# Mutations at the interface between a nanobody and a plasmid stabilization system protein

The target was a bacterial plasmid stabilization system protein. The site engaged by the binder, a 120-residue nanobody, was largely helical and took in part of a strand near the target's N-terminus.

Target sequence: MYQVIVLPKALKDLSNLDKSIAKRVTDKLMWLSDKIETINPLALKSNLSGFYKLKIGGYRALYDIDHIKKIIYVHKIGHRKEIYKY

Starting nanobody sequence: EVQLAESGGGLVEPGGSLRLSCAASGRFPGLLWMGWGRQAPGKQRELVATISLSGDTEYVDSVKGRFTISRDNAKNTVYLQMNSLKPEDTAVYYCNADYLSGKLLLLESWGQGTQVTVSS

This is the structural model for those sequences.
């Protein structure tokens, strides 16, 4: 089971969501922490910037992984239409 | 997991002011929302003001323009400045927080309350 660290920007993103959507996001992050080792590592692909995307309905969480420390870092959470704007 | 401690309640005349404070303690990765509820005698508790981690505020209509919520994220403290107090504001005021636990649970906590009494 990997530890999930919600970084400061992602914490603020989470606080800006409707509470019901925030709960769906945190539930899906818990699912990810539990399943990351059982998901085939070759099926987990980074985008071109080295991040992965977690789908939560119309929302996305951008994360990366430290496989040595077994930590998932959540960098950004937002609607799919907005999350790719750098 | 989160403990909330209110202070600043008291007795005040109509038209007066009070400032409530609430400090959060405990182990948590983040306090996403903080706020204030109140419960008048014989009534259900109502949430009167909230503030997000980003500083976005919401108020119920009955206190809008008279109450101001603010937070100090470095101190994990929320404040309620209560101006132009009316007898109908008499209630026990409770601090409220929605926080993310270390187990990624989104949890709610309430303080034990502080009495605000507005009377001549």
């Amino acid at each position: 089971m990997y530890q999930v660290i919600v970084l400061p920007k992602a914490l603020k993103d989470l606080s800006n969501l409707d509470k019901s959507i925030a709960k769906r996001v945190t539930d899906k992050l818990m699912w990810l922490s539990d399943k990351i080792e059982t998901i085939n590592p070759l099926a987990l692909k980074s985008n071109l910037s080295g991040f992965y995307k977690l789908k939560i309905g119309g929302y996305r969480a951008l994360y990366d992984i430290d496989h040595i420390k077994k930590i998932i870092y959540v960098h950004k959470i937002g609607h799919r239409k907005e999350i790719y704007k750098y | 997991e989160v403990q909330l401690a209110e202070s600043g309640g008291g007795l005040v005349e109509p038209g007066g002011s009070l400032r409530l404070s609430c400090a959060a303690s405990g182990r948590f990765p983040g306090l996403l929302w903080m706020g204030w509820g109140r419960q008048a005698p014989g009534k259900q508790r109502e949430l009167v003001a909230t503030i997000s981690l980003s500083g976005d505020t919401e108020y119920v209509d009955s206190v809008k323009g008279r109450f101001t919520i603010s937070r100090d994220n470095a101190k994990n403290t929320v404040y309620l400045q209560m101006n132009s107090l009316k007898p109908e504001d008499t209630a026990v005021y409770y601090c409220n927080a929605d926080y993310l636990s270390g187990k990624l649970l989104l949890l709610e906590s309430w303080g034990q309350g502080t009495q605000v009494t507005v009377s001549s």

All structures and binding effects described here were computational predictions, not measurements. Residues are numbered sequentially along each chain, without an antibody numbering scheme.

In the starting model, CDR1 and CDR2 lay against the target between L11 and K19, while CDR3 covered the helical stretch from K19 to M30 and the strand residues V4 and V6. Each candidate was made from, and compared with, the best design so far, termed the parent.

## The CDR3 and CDR1 contacts

The first candidate modeled was K103Y with L104E, and it appeared to impair binding severely. In the parent, L104 sat against target V4, L29 and M30, whereas K103 only grazed M30. The candidate could not be placed reliably on the target. A carboxylate would be costly to bury in that nonpolar patch, although the pairing did not isolate this effect.

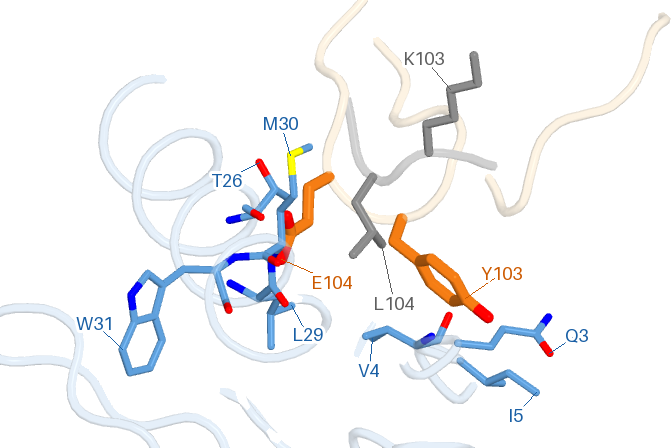
L104E and K103Y are overlaid on the parent's pose near target V4, L29 and M30, with old side chains in gray, new ones in orange and target residues in blue. Here and below, any dashes link polar atoms that lie close in one sampled model; some don't hold up in repeat predictions, and the text doesn't count them.

Binding was evaluated for W33E with K103Y, which hurt it badly in the prediction. W33 had rested on target S15 and K19 and hydrogen-bonded to the S15 backbone, and no dependable pose emerged for the candidate. Glutamate might in principle pair with K19, but it offers neither the broad surface nor the hydrogen-bond donor of an indole.

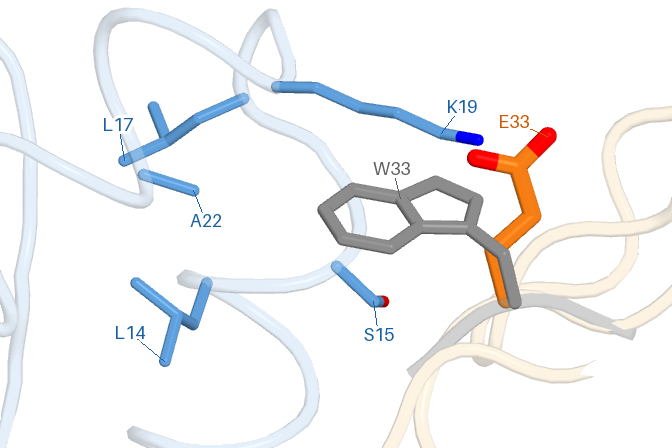
W33E is overlaid on the parent's pose beside target L14, S15 and K19.

The binder was altered by D98S and L106A, and its predicted grip was greatly loosened. D98 had formed a salt bridge with target K19, and L106 had leaned on A22 and K23. With both side chains shortened, the binding mode became uncertain. The loss of charge pairing, of nonpolar contact or of both could have been responsible.

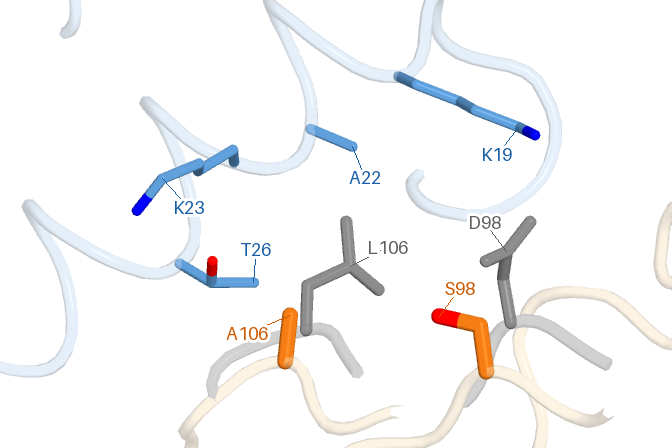
D98S and L106A are shown with target K19, A22, K23 and T26.

L32Y with L104T produced much weaker predicted binding. The parent's L32 covered target L11, L14 and S15, and its L104 covered V4, L29 and M30; the candidate had no well-defined pose. Tyrosine may have been too bulky for the first surface, or threonine too short and polar for the second.

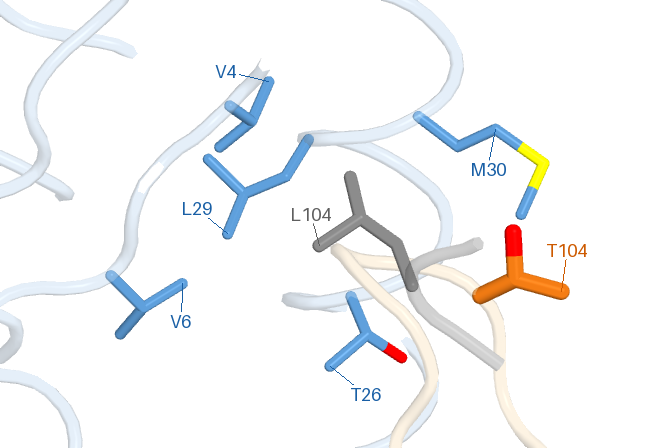
L104T is overlaid on the parent's pose among target V4, V6, T26, L29 and M30.

## CDR2 beside target S15 and N16

When S54R was modeled, it appeared to impair binding. The hydroxyl of S54 had hydrogen-bonded to target N16, but the arginine candidate could not be positioned with confidence. A long, charged side chain was probably ill suited to a polar contact made at such short range.

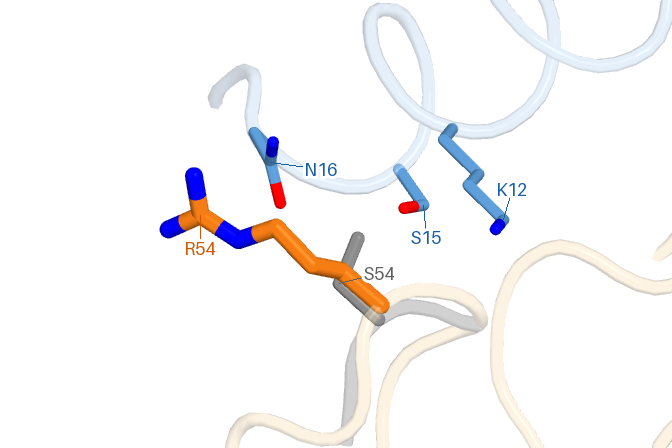
S54R is shown with target K12, S15 and N16.

Evaluation of S52N indicated that it helped predicted binding. Serine had only brushed target S15 and N16, whereas asparagine lay against S15 and hydrogen-bonded to its backbone and to N16. The neighboring binder residue L53 also gained packing and a backbone hydrogen bond with S15. The slightly longer amide, both a donor and an acceptor, seemed to seat the loop more closely on the helix. This candidate became the parent.

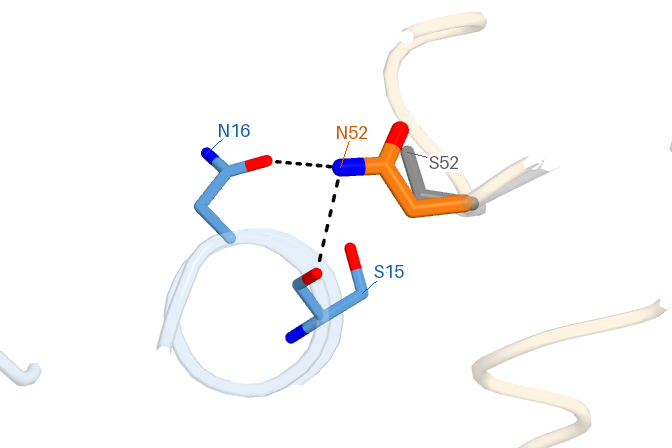
S52N is shown beside target S15 and N16.

## CDR3 along the target helix from A22 to M30

The new parent was altered by L106W, which loosened its modeled hold on the target. Leucine had contacted target A22 and K23. Tryptophan kept A22 but exchanged K23 for packing and a hydrogen bond with T26. Elsewhere, binder L100 lost its packing against target V6, as did L105 against M30. The larger ring may have displaced the loop, at a cost that the new hydrogen bond did not repay.

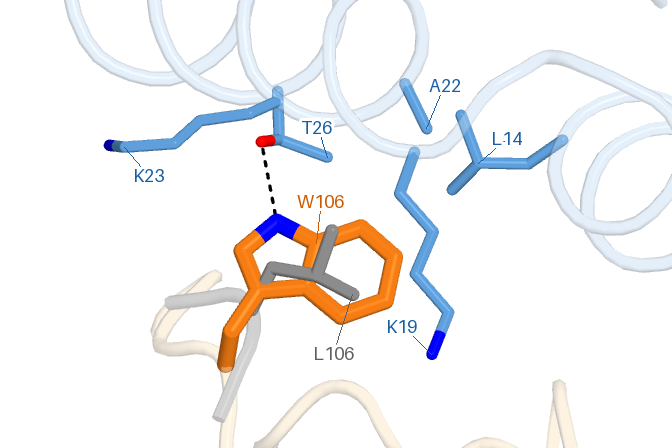
L106W is shown with target A22, K23 and T26 and their neighbors.

K103Y alone produced essentially unaltered predicted binding, and the parent was retained. Tyrosine, like lysine, made only glancing contact with target M30, and binder L105 lost its packing there without evident cost. In retrospect, this pointed to L104E and W33E as the likely sources of harm in the earlier pairs, although those were made before S52N was adopted.

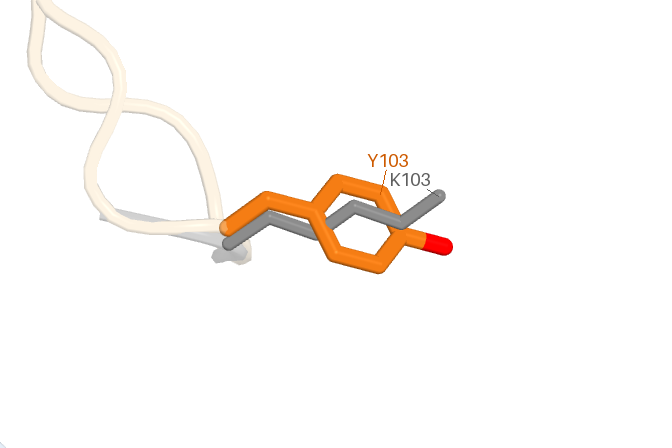
K103Y is shown with no target residue close enough to be drawn.

## CDR2 against target L11, K12 and S15

The next mutation modeled was L53P, and it appeared to impair binding sharply. L53 had spanned target L11, K12 and S15, with its backbone hydrogen-bonded to S15. No reliable pose was found with proline, which has less nonpolar reach, lacks a backbone NH and may also have distorted the loop.

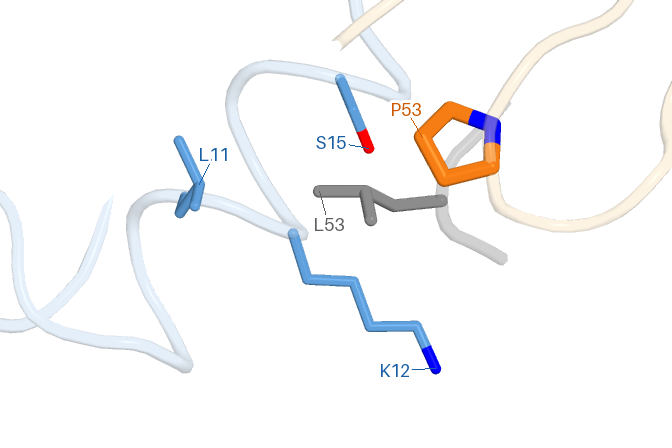
L53P is shown with target L11, K12 and S15.

Binding was then computed for L53T, which hurt it greatly. Threonine still lay against target S15 and hydrogen-bonded to it, but the contacts with L11 and K12 were gone. This suggested that a polar bond to S15 could not replace leucine's coverage of L11 and the aliphatic part of K12.

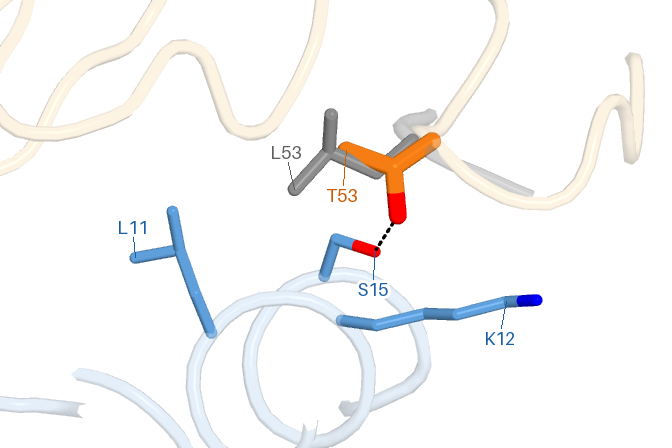
L53T is shown against target L11, K12 and S15.

With L53K and L104I introduced together, the binder's predicted grip was far looser. The parent's leucines had engaged target L11, K12 and S15 and target V4, L29 and M30, respectively, but the candidate's placement was too uncertain to assign contacts. Another loss on replacing L53 was consistent with a need for leucine there. Whether the β-branched isoleucine was tolerable at position 104 remained unresolved.

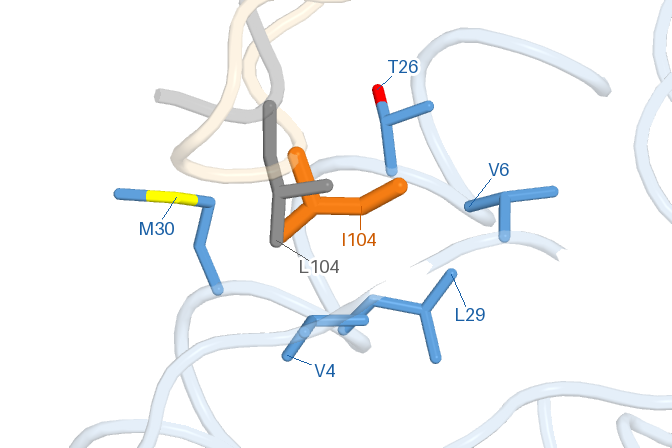
L104I is shown among target V4, V6, T26, L29 and M30.

## Loop positions around the rim

What G30Y produced was predicted binding much like the parent's, and it was not kept. Glycine had scarcely reached target L11, while the tyrosine ring packed against it. The added contact brought no net benefit, so extra coverage of a nonpolar residue was evidently not sufficient in itself.

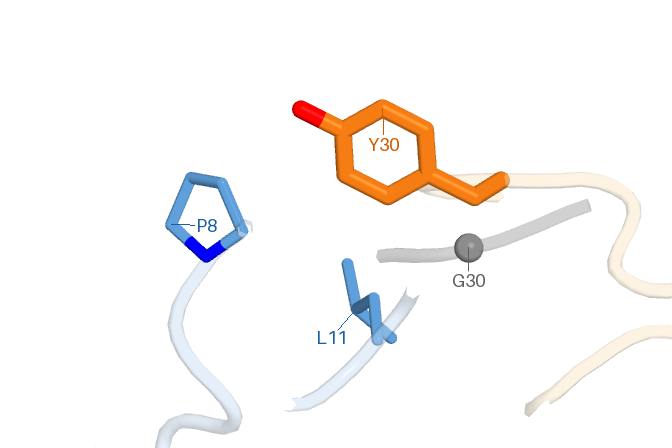
G30Y is shown with target P8 and L11.

L31I and G102L were modeled together and appeared to enhance binding. Neither position, in CDR1 and CDR3 respectively, made persistent contact with the target before or after, so the contacts did not explain the gain. An effect on loop shape or flexibility was possible, but could not be assigned to either mutation. Both were carried forward with S52N.

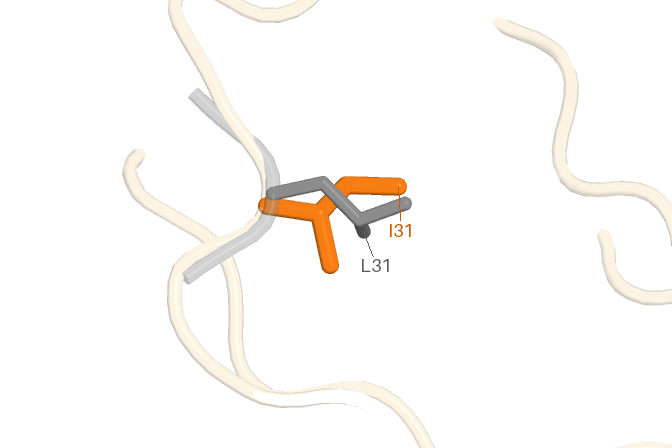
L31I is shown with no target residue near enough to appear.

Binding was evaluated for T57A, which was predicted neither to help nor to hurt. This CDR2 position had no stable contact with the target as either threonine or alanine, so the lost hydroxyl and methyl groups presumably contributed little. The parent was unchanged.

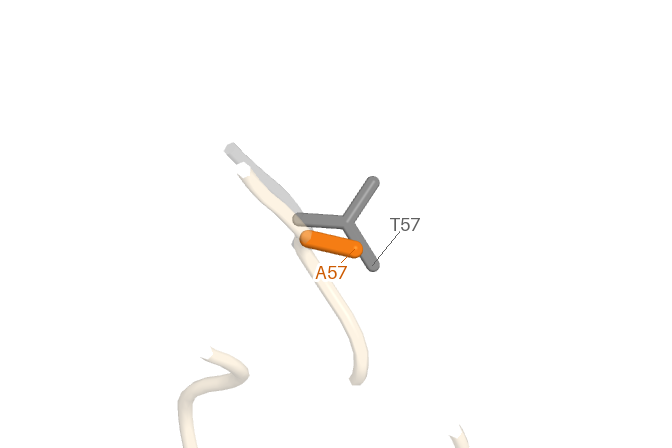
T57A is shown with no target residue in drawing range.

The binder was altered by P29S in CDR1, and its computed grip was thereby tightened. Both proline and serine merely skimmed target L11, leaving no explanation in the contacts. Release of proline's backbone constraint may have let the loop bearing L32 and W33 settle more favorably. P29S was incorporated into the parent.

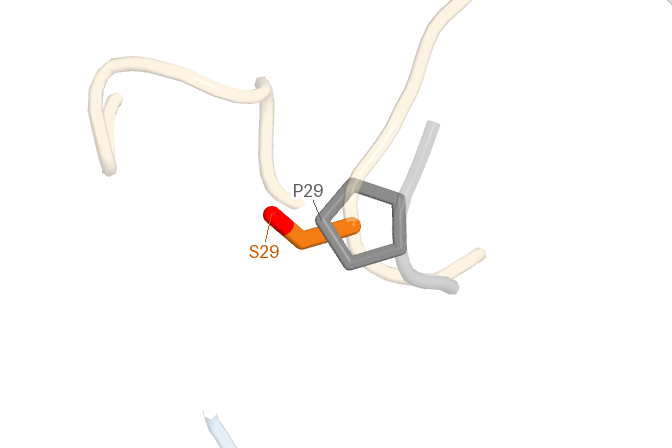
P29S is shown without target residues, none being close enough to draw.

## The polar residues of CDR2

E58K produced no appreciable change in predicted binding and was not adopted. Neither glutamate nor lysine engaged the target consistently, which probably explained why even a reversal of charge was tolerated.

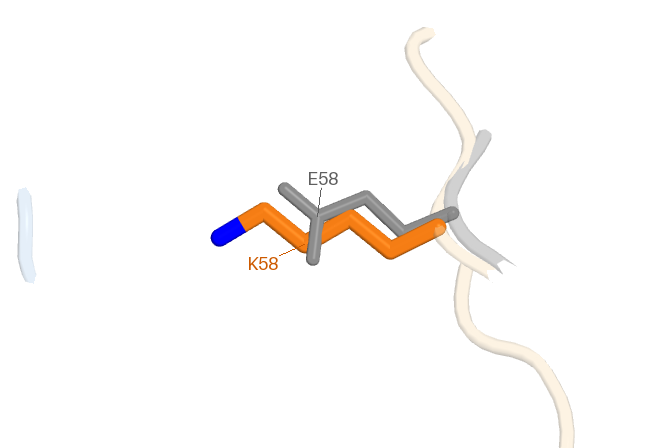
E58K is shown with no target residue near enough to be included.

When D56T was modeled, it appeared to leave binding unaffected, and the parent was kept. Aspartate had made marginal contact with target N16, and threonine made no lasting contact at all. Neither that slight touch nor the negative charge seemed important.

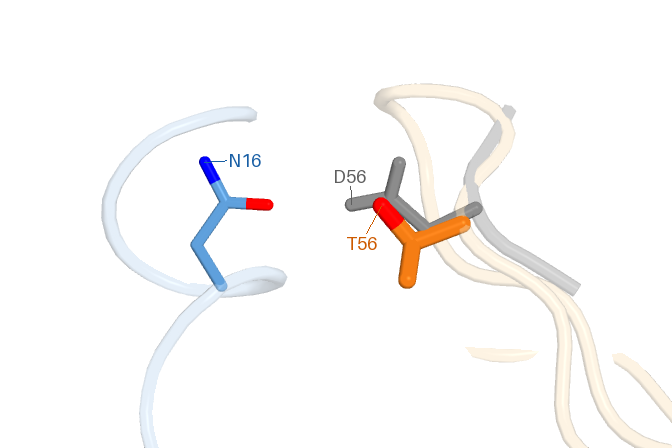
D56T is shown beside target N16.

Binding was computed for N52R, which hurt it. Arginine hydrogen-bonded to the backbone of target S15 and L17, but gave up asparagine's packing on S15 and its hydrogen bond to N16. Binder L53 also lost the packing and backbone hydrogen bond with S15 that had arrived with S52N. Taken together, the residues tried at position 52 suggested a matter of reach, with serine too short and arginine too long to hold the loop close.

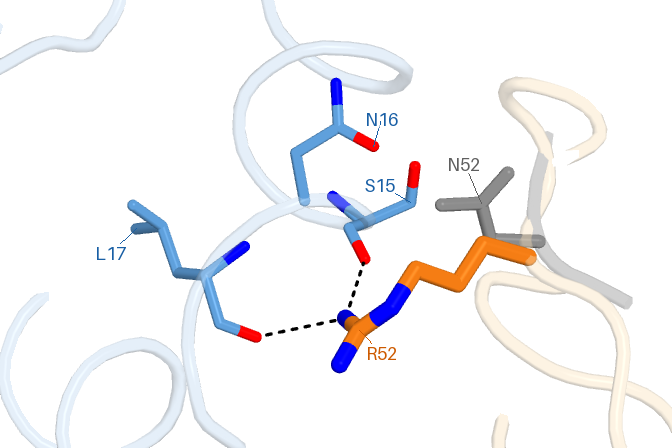
N52R is shown with target S15, N16 and L17.

## The interface as a whole

The best design carried P29S, L31I, S52N and G102L. It was predicted to bind far better than the starting nanobody, and its interface was modeled with confidence.

Final nanobody sequence: EVQLAESGGGLVEPGGSLRLSCAASGRFSGILWMGWGRQAPGKQRELVATINLSGDTEYVDSVKGRFTISRDNAKNTVYLQMNSLKPEDTAVYYCNADYLSLKLLLLESWGQGTQVTVSS

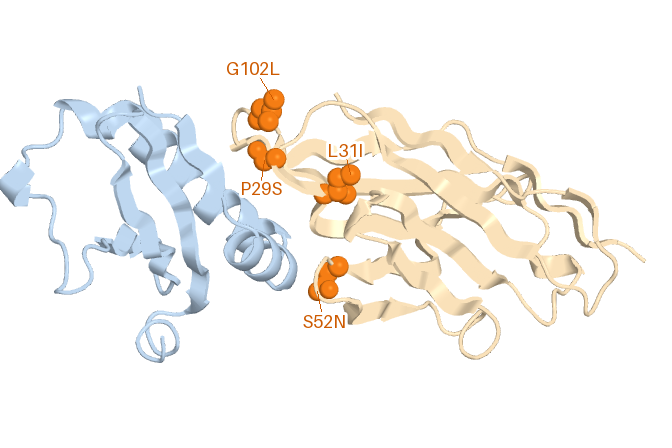
The final complex is shown with the target in pale blue, the binder in pale orange and the side chains that differ from the start as orange spheres.

The predictions favored a binder that covered the target's nonpolar surfaces with leucine-sized side chains. Binder L32 and L53 shared the surface around target L11, and L53 tolerated neither of its single replacements. In CDR3, L104 occupied the patch formed by target V4, L29 and M30, while L100 met V6 and T26, L105 met M30, and L106 met A22 and K23. The ring of binder W33 lay on target S15 and K19, and the carboxylate of D98 paired with K19. Support for L32, W33, D98 and L104 came only from paired mutations, and L100 and L105 were never varied.

At target S15 and N16, the predictions favored compact hydrogen-bonding side chains, namely asparagine at binder position 52 and serine at 54. They disfavored arginine at either position, proline or threonine at 53, tryptophan at 106, and probably glutamate at 33 or 104. New hydrogen bonds did not compensate where existing packing was lost. Positions 30, 56, 57, 58 and 103 were indifferent to the substitutions tried, whereas serine at 29 and the pair of I31 and L102 were favored despite having little or no contact with the target.